# Shaping a minibinder against a DUF3231 domain-containing protein

The starting design is a helical minibinder of 77 residues, and it has no reliably predicted way of sitting on its target, a DUF3231 domain-containing protein from Lysinibacillus. All structures here, and all verdicts on whether an edit strengthens, weakens or preserves binding, are computed rather than measured.

Target sequence: MLKENLASLPFQEIFKLWSQLSVNHGYIASSHAFFQHTRDKNLKMVILEFIQCLKEDNKQLTLLLQDSGVLAPTASLTASKIKLTDIRGKTIIHDSDISAILSMNIAASVIAVSQALEMATKKKHLTKYCELHMRYALLGAKLIELSQKKGWLLAPTQ

Starting binder sequence: MSFEEKLEEIAKLEPGMGDPKVLKKVEKALKELVKDEPDLKELFKKFEKFAKKEGNLEVALASMATNLRIVVALANR

Here is the predicted structure of the unmutated complex.
């Protein structure tokens, strides 16, 4: 039975949820930059799907914070779109680098959604976080498979 | 068997889901587990739909089982 002791979440846990909104905005910004940079059509589709998951994730985090009596933070300047051409003019980021970073970010998102799921006490939030957990997990597996086929993970199995 | 006991039995099978026979067994067990819970049944349908779209039933079933264990842990507090 879920009890009232879960309804008074510690400030540290509410702060983690609040901070995750900013983290997700950062992932969206870097993912847009990766999308513009890669020429691989399959990697572009993985990146687009990650952006869609991150936007839904932030929608649910906002609702969860509102249900806990906390106003969601407004978008910060760190959520602005990042262009790789704005970073020193170097273009040596390869698809293998993009794949590695995306794999880490997707894995972090799975962990963050699992933590949010443990904090969610209302049935409507549980369902949506379960769906997000599965979407991130499947996307991570899809990226690993794509990276293996492309030789991006430095472990060519051919 | 109780809901929790059935979920524990499924947990014993999950490491073997690389074997198609074990994978099918876990799928059937999860479907049976949630059949009488409308909200969980609908969630399971969504997981199966996404698994078909992505072609990876093993990851979808593992995610579903993980989520149910968390839900049970919350219910027991």
């Amino acid at each position: 039975m879920l009890k009232e002791n879960l309804a008074s979440l510690p400030f540290q846990e509410i702060f983690k949820l609040w901070s995750q909104l900013s983290v997700n905005h950062g992932y969206i910004a870097s993912s847009h930059a990766f999308f513009q940079h890669t020429r691989d059509k399959n990697l572009k589709m993985v990146i687009l799907e990650f952006i869609q998951c991150l936007k839904e994730d932030n929608k649910q985090l906002t609702l969860l914070l509102q249900d806990s009596g906390v106003l969601a933070p407004t978008a910060s300047l760190t959520a602005s779109k990042i262009k790789l051409t704005d970073i020193r003019g170097k273009t040596i980021i390869h698809d293998s680098d993009i794949s590695a970073i995306l794999s880490m970010n997707i894995a972090a998102s799975v962990i963050a959604v699992s933590q949010a799921l443990e904090m969610a006490t209302k049935k409507k939030h549980l369902t949506k976080y379960c769906e997000l957990h599965m979407r991130y997990a499947l996307l991570g597996a899809k990226l690993i498979e794509l990276s293996q086929k492309k030789g991006w993970l430095l472990a060519p199995t051919q | 068997m109780s809901f929790e006991e059935k979920l524990e039995e499924i947990a014993k099978l999950e490491p073997g889901m690389g074997d198609p026979k074990v994978l099918k067994k876990v799928e059937k067990a999860l479907k049976e587990l949630v059949k009488d819970e409308p909200d969980l049944k609908e969630l399971f349908k969504k997981f199966e739909k996404f698994a078909k779209k992505e072609g990876n039933l093993e990851v979808a079933l593992a995610s579903m089982a993980t989520n149910l264990r968390i839900v049970v842990a919350l219910a027991n507090r």

Each candidate edits the baseline, meaning the best binder so far, and is compared with it.

## Side chains along binder helices 3 and 4

K46Y, in helix 3, seems to hurt predicted binding. It trades a flexible, positive side chain for an aromatic ring, but neither version docks convincingly, so contacts cannot explain the result. Lys46 stays.

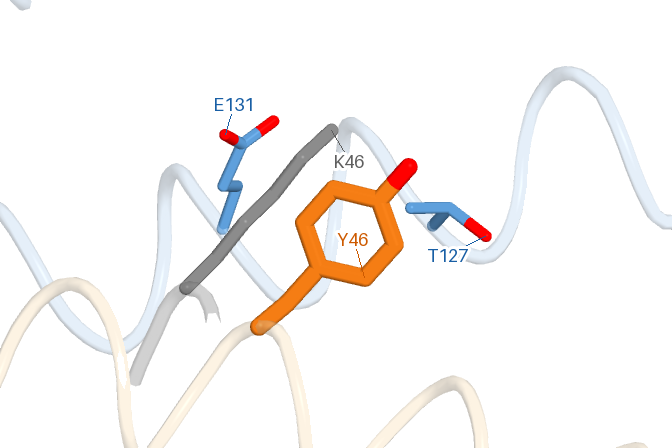
K46Y beside target Thr127 and Glu131, with the old side chain gray, the new one orange and target residues blue. Here and below, any dashes link polar atoms that lie close in one sampled model; the description keeps to bonds found in a majority of the models.

S63N, in helix 4, is predicted to reduce affinity compared with the baseline. Asparagine is polar like serine but needs more room, though with the placement still uncertain, crowding is only a guess. Ser63 stays.

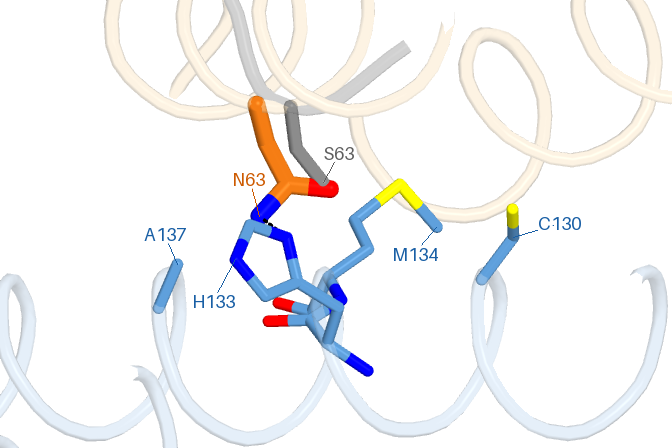
S63N with target Cys130, His133, Met134 and Ala137.

For binding to the target, K46F together with I70Q is expected to be harmful. Helix 3 loses a charge while helix 4 exchanges a hydrophobic side chain for a polar one. There is no dependable pose to interpret, and neither edit can be blamed alone. Both are dropped.

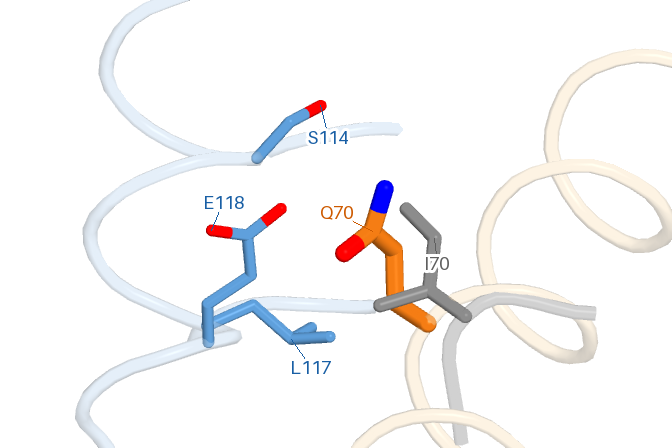
I70Q with target Ser114, Leu117 and Glu118.

From what the model says, N67F likely diminishes binding. Phenylalanine adds bulk to helix 4 and cannot form the hydrogen bonds of an amide, but the docking is again too uncertain to supply a reason. The starting design remains the baseline.

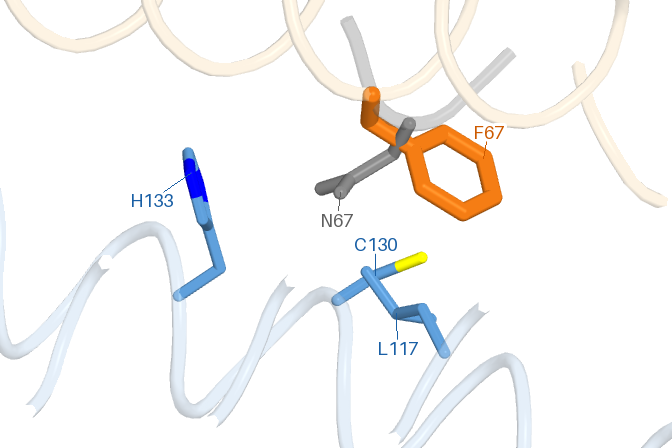
N67F with target Leu117, Cys130 and His133.

Introduced together, A51G and L74K are a large improvement in predicted binding, and the binder now takes a defined position. Lys74, in helix 4, rests against target Glu118 and hydrogen-bonds to the backbone of target Ala120. Gly51, in helix 3, only grazes target Leu138.

Lysine plausibly suits this site because, unlike leucine, it brings a hydrogen-bond donor and a positive charge near an acidic residue. Still, no candidate separates the two edits, so they share the credit, and both enter the baseline.

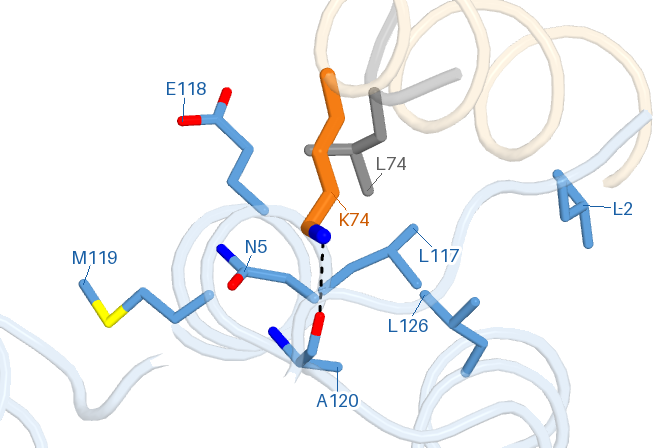
L74K with target residues including Leu117, Glu118, Ala120 and Leu126.

## Facing target Leu117 and Met134

I70F seems to hurt predicted binding badly. The binder's Ile70 lies against target Ser114, Leu117 and Glu118, and the ring loses Ser114. Nearby, binder Leu43 leaves target Cys130, binder Thr66 leaves target His133, and binder Asn67 moves its hydrogen bond from the Cys130 backbone to His133. Although binder Val71 gains target Leu126, the bulkier residue appears to unsettle its neighbours. Ile70 is kept.

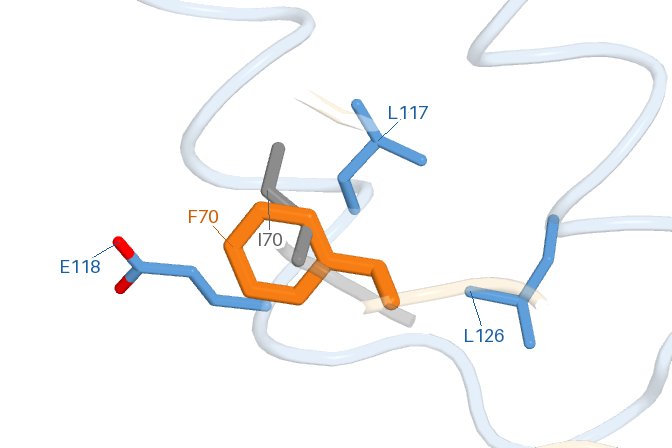
I70F with target Leu117, Glu118 and Leu126, the old binder laid onto the new pose.

Compared with the baseline, F50E is predicted to enhance affinity. In helix 3, Phe50 touches target Met134, Arg135 and Leu138, whereas Glu50 keeps only Met134, and binder Asn56 also parts from Leu138. Contacts alone therefore do not explain the gain. A negative charge may suit the neighbourhood of Arg135, though no salt bridge to it appears. Glu50 is carried forward.

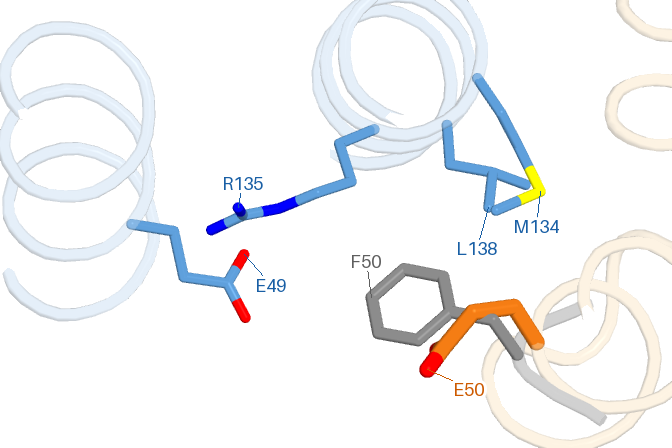
F50E with target Glu49, Met134, Arg135 and Leu138.

For binding to the target, F47M is computed to be very harmful. The binder's Phe47, in helix 3, spans target Cys130, Glu131 and Met134. Methionine reaches only Met134, and binder Thr66 loses target His133. Both side chains are hydrophobic, which suggests that this patch needs the breadth and rigidity of the ring. Phe47 stays.

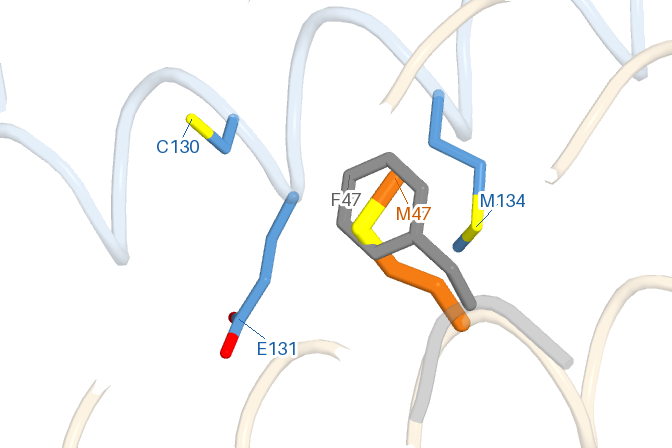
F47M with target Cys130, Glu131 and Met134.

According to the model, I70L likely diminishes binding. Leucine meets target Ser114, Leu117 and Glu118 just as isoleucine does, so the contacts offer no explanation. Since phenylalanine also fares poorly, the site may prefer the shape of isoleucine, which branches close to the backbone. The baseline is unchanged.

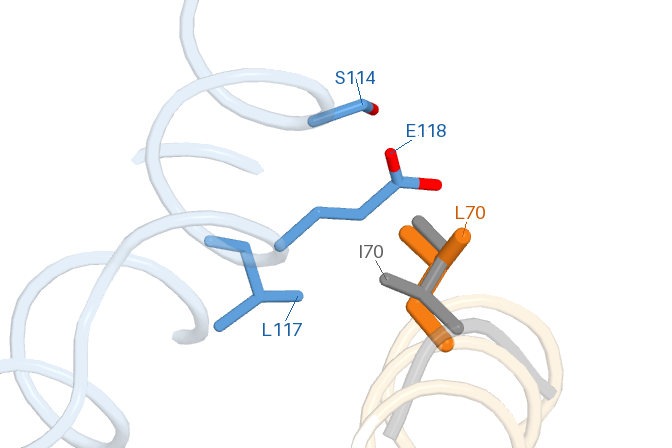
I70L with target Ser114, Leu117 and Glu118.

## Around target Cys130 and behind the binding face

In this binder, L43F is a predicted setback. Leu43, in helix 3, sits against target Cys130, while the ring meets target Thr127 instead. Packing is also lost between binder Asp39 and target Lys123, and between binder Phe47 and target Glu131. The ring may be too large for the place leucine fills, and the edit is dropped.

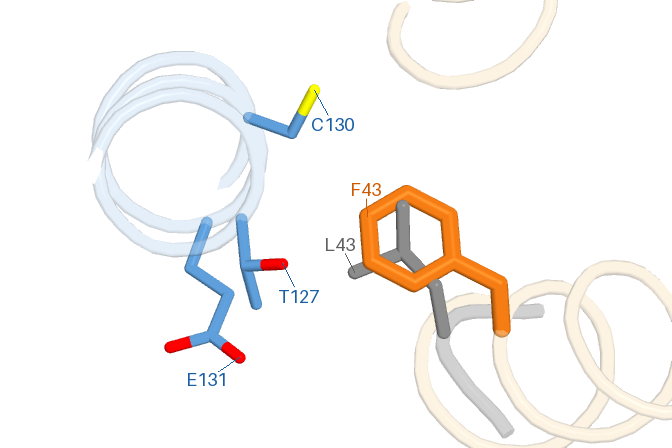
L43F with target Thr127, Cys130 and Glu131.

L13K seems to weaken modelled binding sharply. Neither residue at this helix 1 position makes lasting contact with the target, yet binder Thr66 loses target His133 while binder Lys74 gains target Leu126. The effect is presumably indirect: a charge in place of leucine may disturb the fold that supports the binding helices. Leu13 stays.

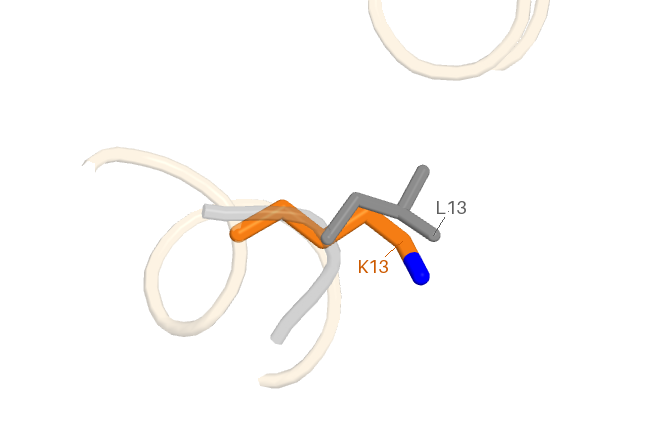
L13K, with no target residue close enough to be drawn.

L43A, set against the baseline, is predicted to reduce affinity greatly. Alanine touches target Glu131 in place of Cys130, and the binder shifts. Salt bridges disappear between binder Asp39 and target Lys123, and between binder Lys46 and target Glu131. Binder Glu37 pairs with Lys123 instead and binder Met64 meets target Met134, apparently without making up the loss. With both a larger and a smaller residue faring worse, leucine looks well sized for this position and is retained.

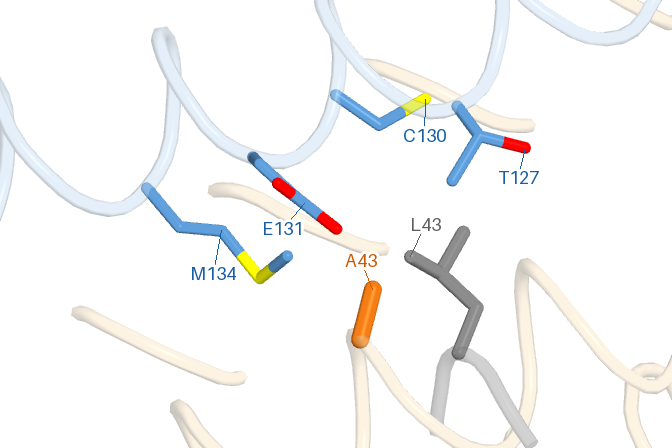
L43A with target Thr127, Cys130, Glu131 and Met134.

## Near target Leu126, Glu131 and Glu118

For binding to the target, V71L is expected to be highly beneficial. In helix 4, Val71 only brushes target Leu117, whereas the longer leucine nestles against target Leu2 and Leu126. Binder Lys74 also gains Leu126, although binder Asp39 loses its packing against target Lys123. The added reach probably fills hydrophobic space that valine leaves open. Leu71 joins the baseline.

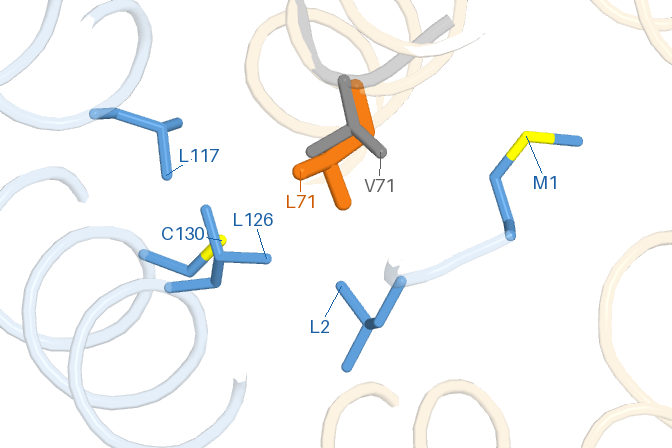
V71L with target residues including Leu2, Leu117 and Leu126.

Going by the model, K46H likely has little effect on binding. The salt bridge from binder Lys46 to target Glu131 gives way to a hydrogen bond and packing with the same residue, and binder Asp39 again leans on target Lys123. One polar interaction seems able to stand in for the other. With no clear gain, the baseline keeps Lys46.

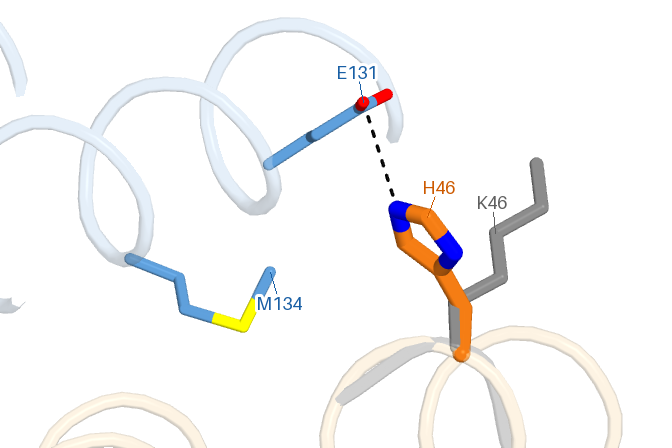
K46H with target Glu131 and Met134.

Introduced as a pair, K46N and A75L are a large setback for predicted binding. The short Asn46 hardly reaches target Glu131, so the salt bridge is gone. In helix 4, Ala75 only skims target Met1 and Lys3, while Leu75 lies against target Lys123. Binder Leu71 gains target Cys130, but binder Thr66 and Ile70 lose target His133 and Ser114, respectively. The lost charge pair, the rearranged helix 4 contacts or both could be responsible, and neither edit is kept.

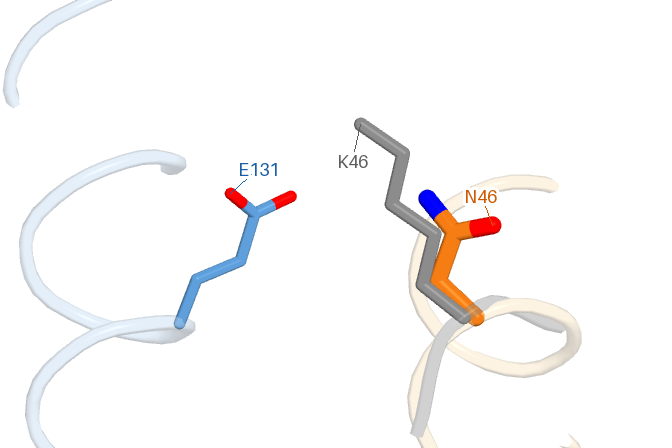
K46N with target Glu131.

E50V combined with K74Y seems to lower predicted affinity. Val50 touches target Met134 as Glu50 does, but carries no charge. Tyr74 lies against target Glu118 and Thr121, giving up the lysine's hydrogen bonds to the Glu118 and Ala120 backbone and its contact with Leu126. Binder Leu71 gains target Leu117. The missing hydrogen bonds are a plausible cause, though the effects of the two edits cannot be separated. Both are dropped.

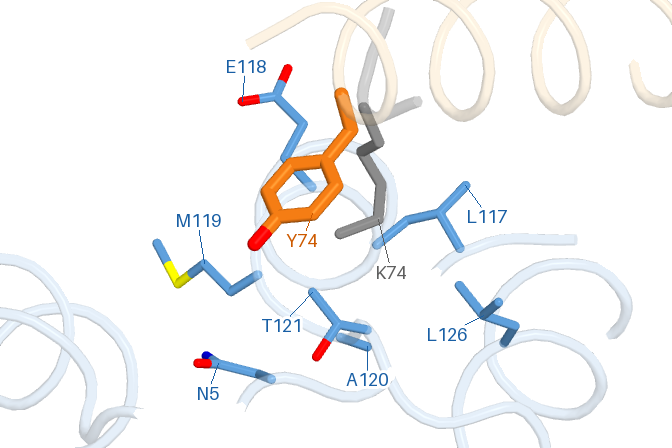
K74Y with target residues including Glu118, Ala120, Thr121 and Leu126.

## The whole interface

The best design carries F50E, A51G, V71L and L74K. Its predicted binding is far better than that of the starting design, and its interface is modelled with confidence.

Final binder sequence: MSFEEKLEEIAKLEPGMGDPKVLKKVEKALKELVKDEPDLKELFKKFEKEGKKEGNLEVALASMATNLRILVAKANR

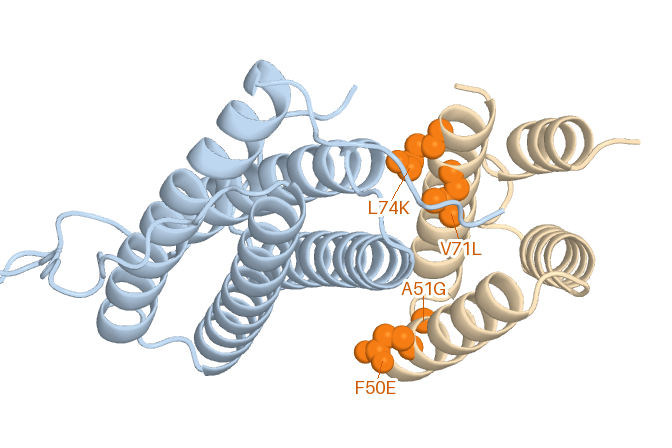
The whole final complex, with the target pale blue, the binder pale orange and side chains that differ from the start as orange spheres.

The predictions favor a binder whose helices 3 and 4 present closely fitted hydrophobic side chains. Medium-sized Leu43 and aromatic Phe47 together cover target Cys130, Glu131 and Met134. Ile70 fits against target Ser114, Leu117 and Glu118, and Leu71 reaches target Leu2 and Leu126. Compact polar residues complete the centre, with binder Ser63 hydrogen-bonding to target His133 and the Met134 backbone, and binder Asn67 to the backbone of target Cys130.

Around that centre, the favored design supplies complementary polar partners. Its Lys74 bonds to the target backbone at Glu118 and Ala120, and either lysine or histidine at position 46 engages target Glu131. Glutamate is preferred to phenylalanine at position 50. Binder Asp39 and Glu54, which no candidate varies, form salt bridges with target Lys123 and Lys142.

The predictions argue against rings at binder positions 43, 67 and 70, alanine at 43, methionine at 47, asparagine at 63 and lysine at 13, behind the binding face. Even leucine for isoleucine at 70 has a predicted cost, so matching the shape of each patch appears to matter more than adding hydrophobic bulk.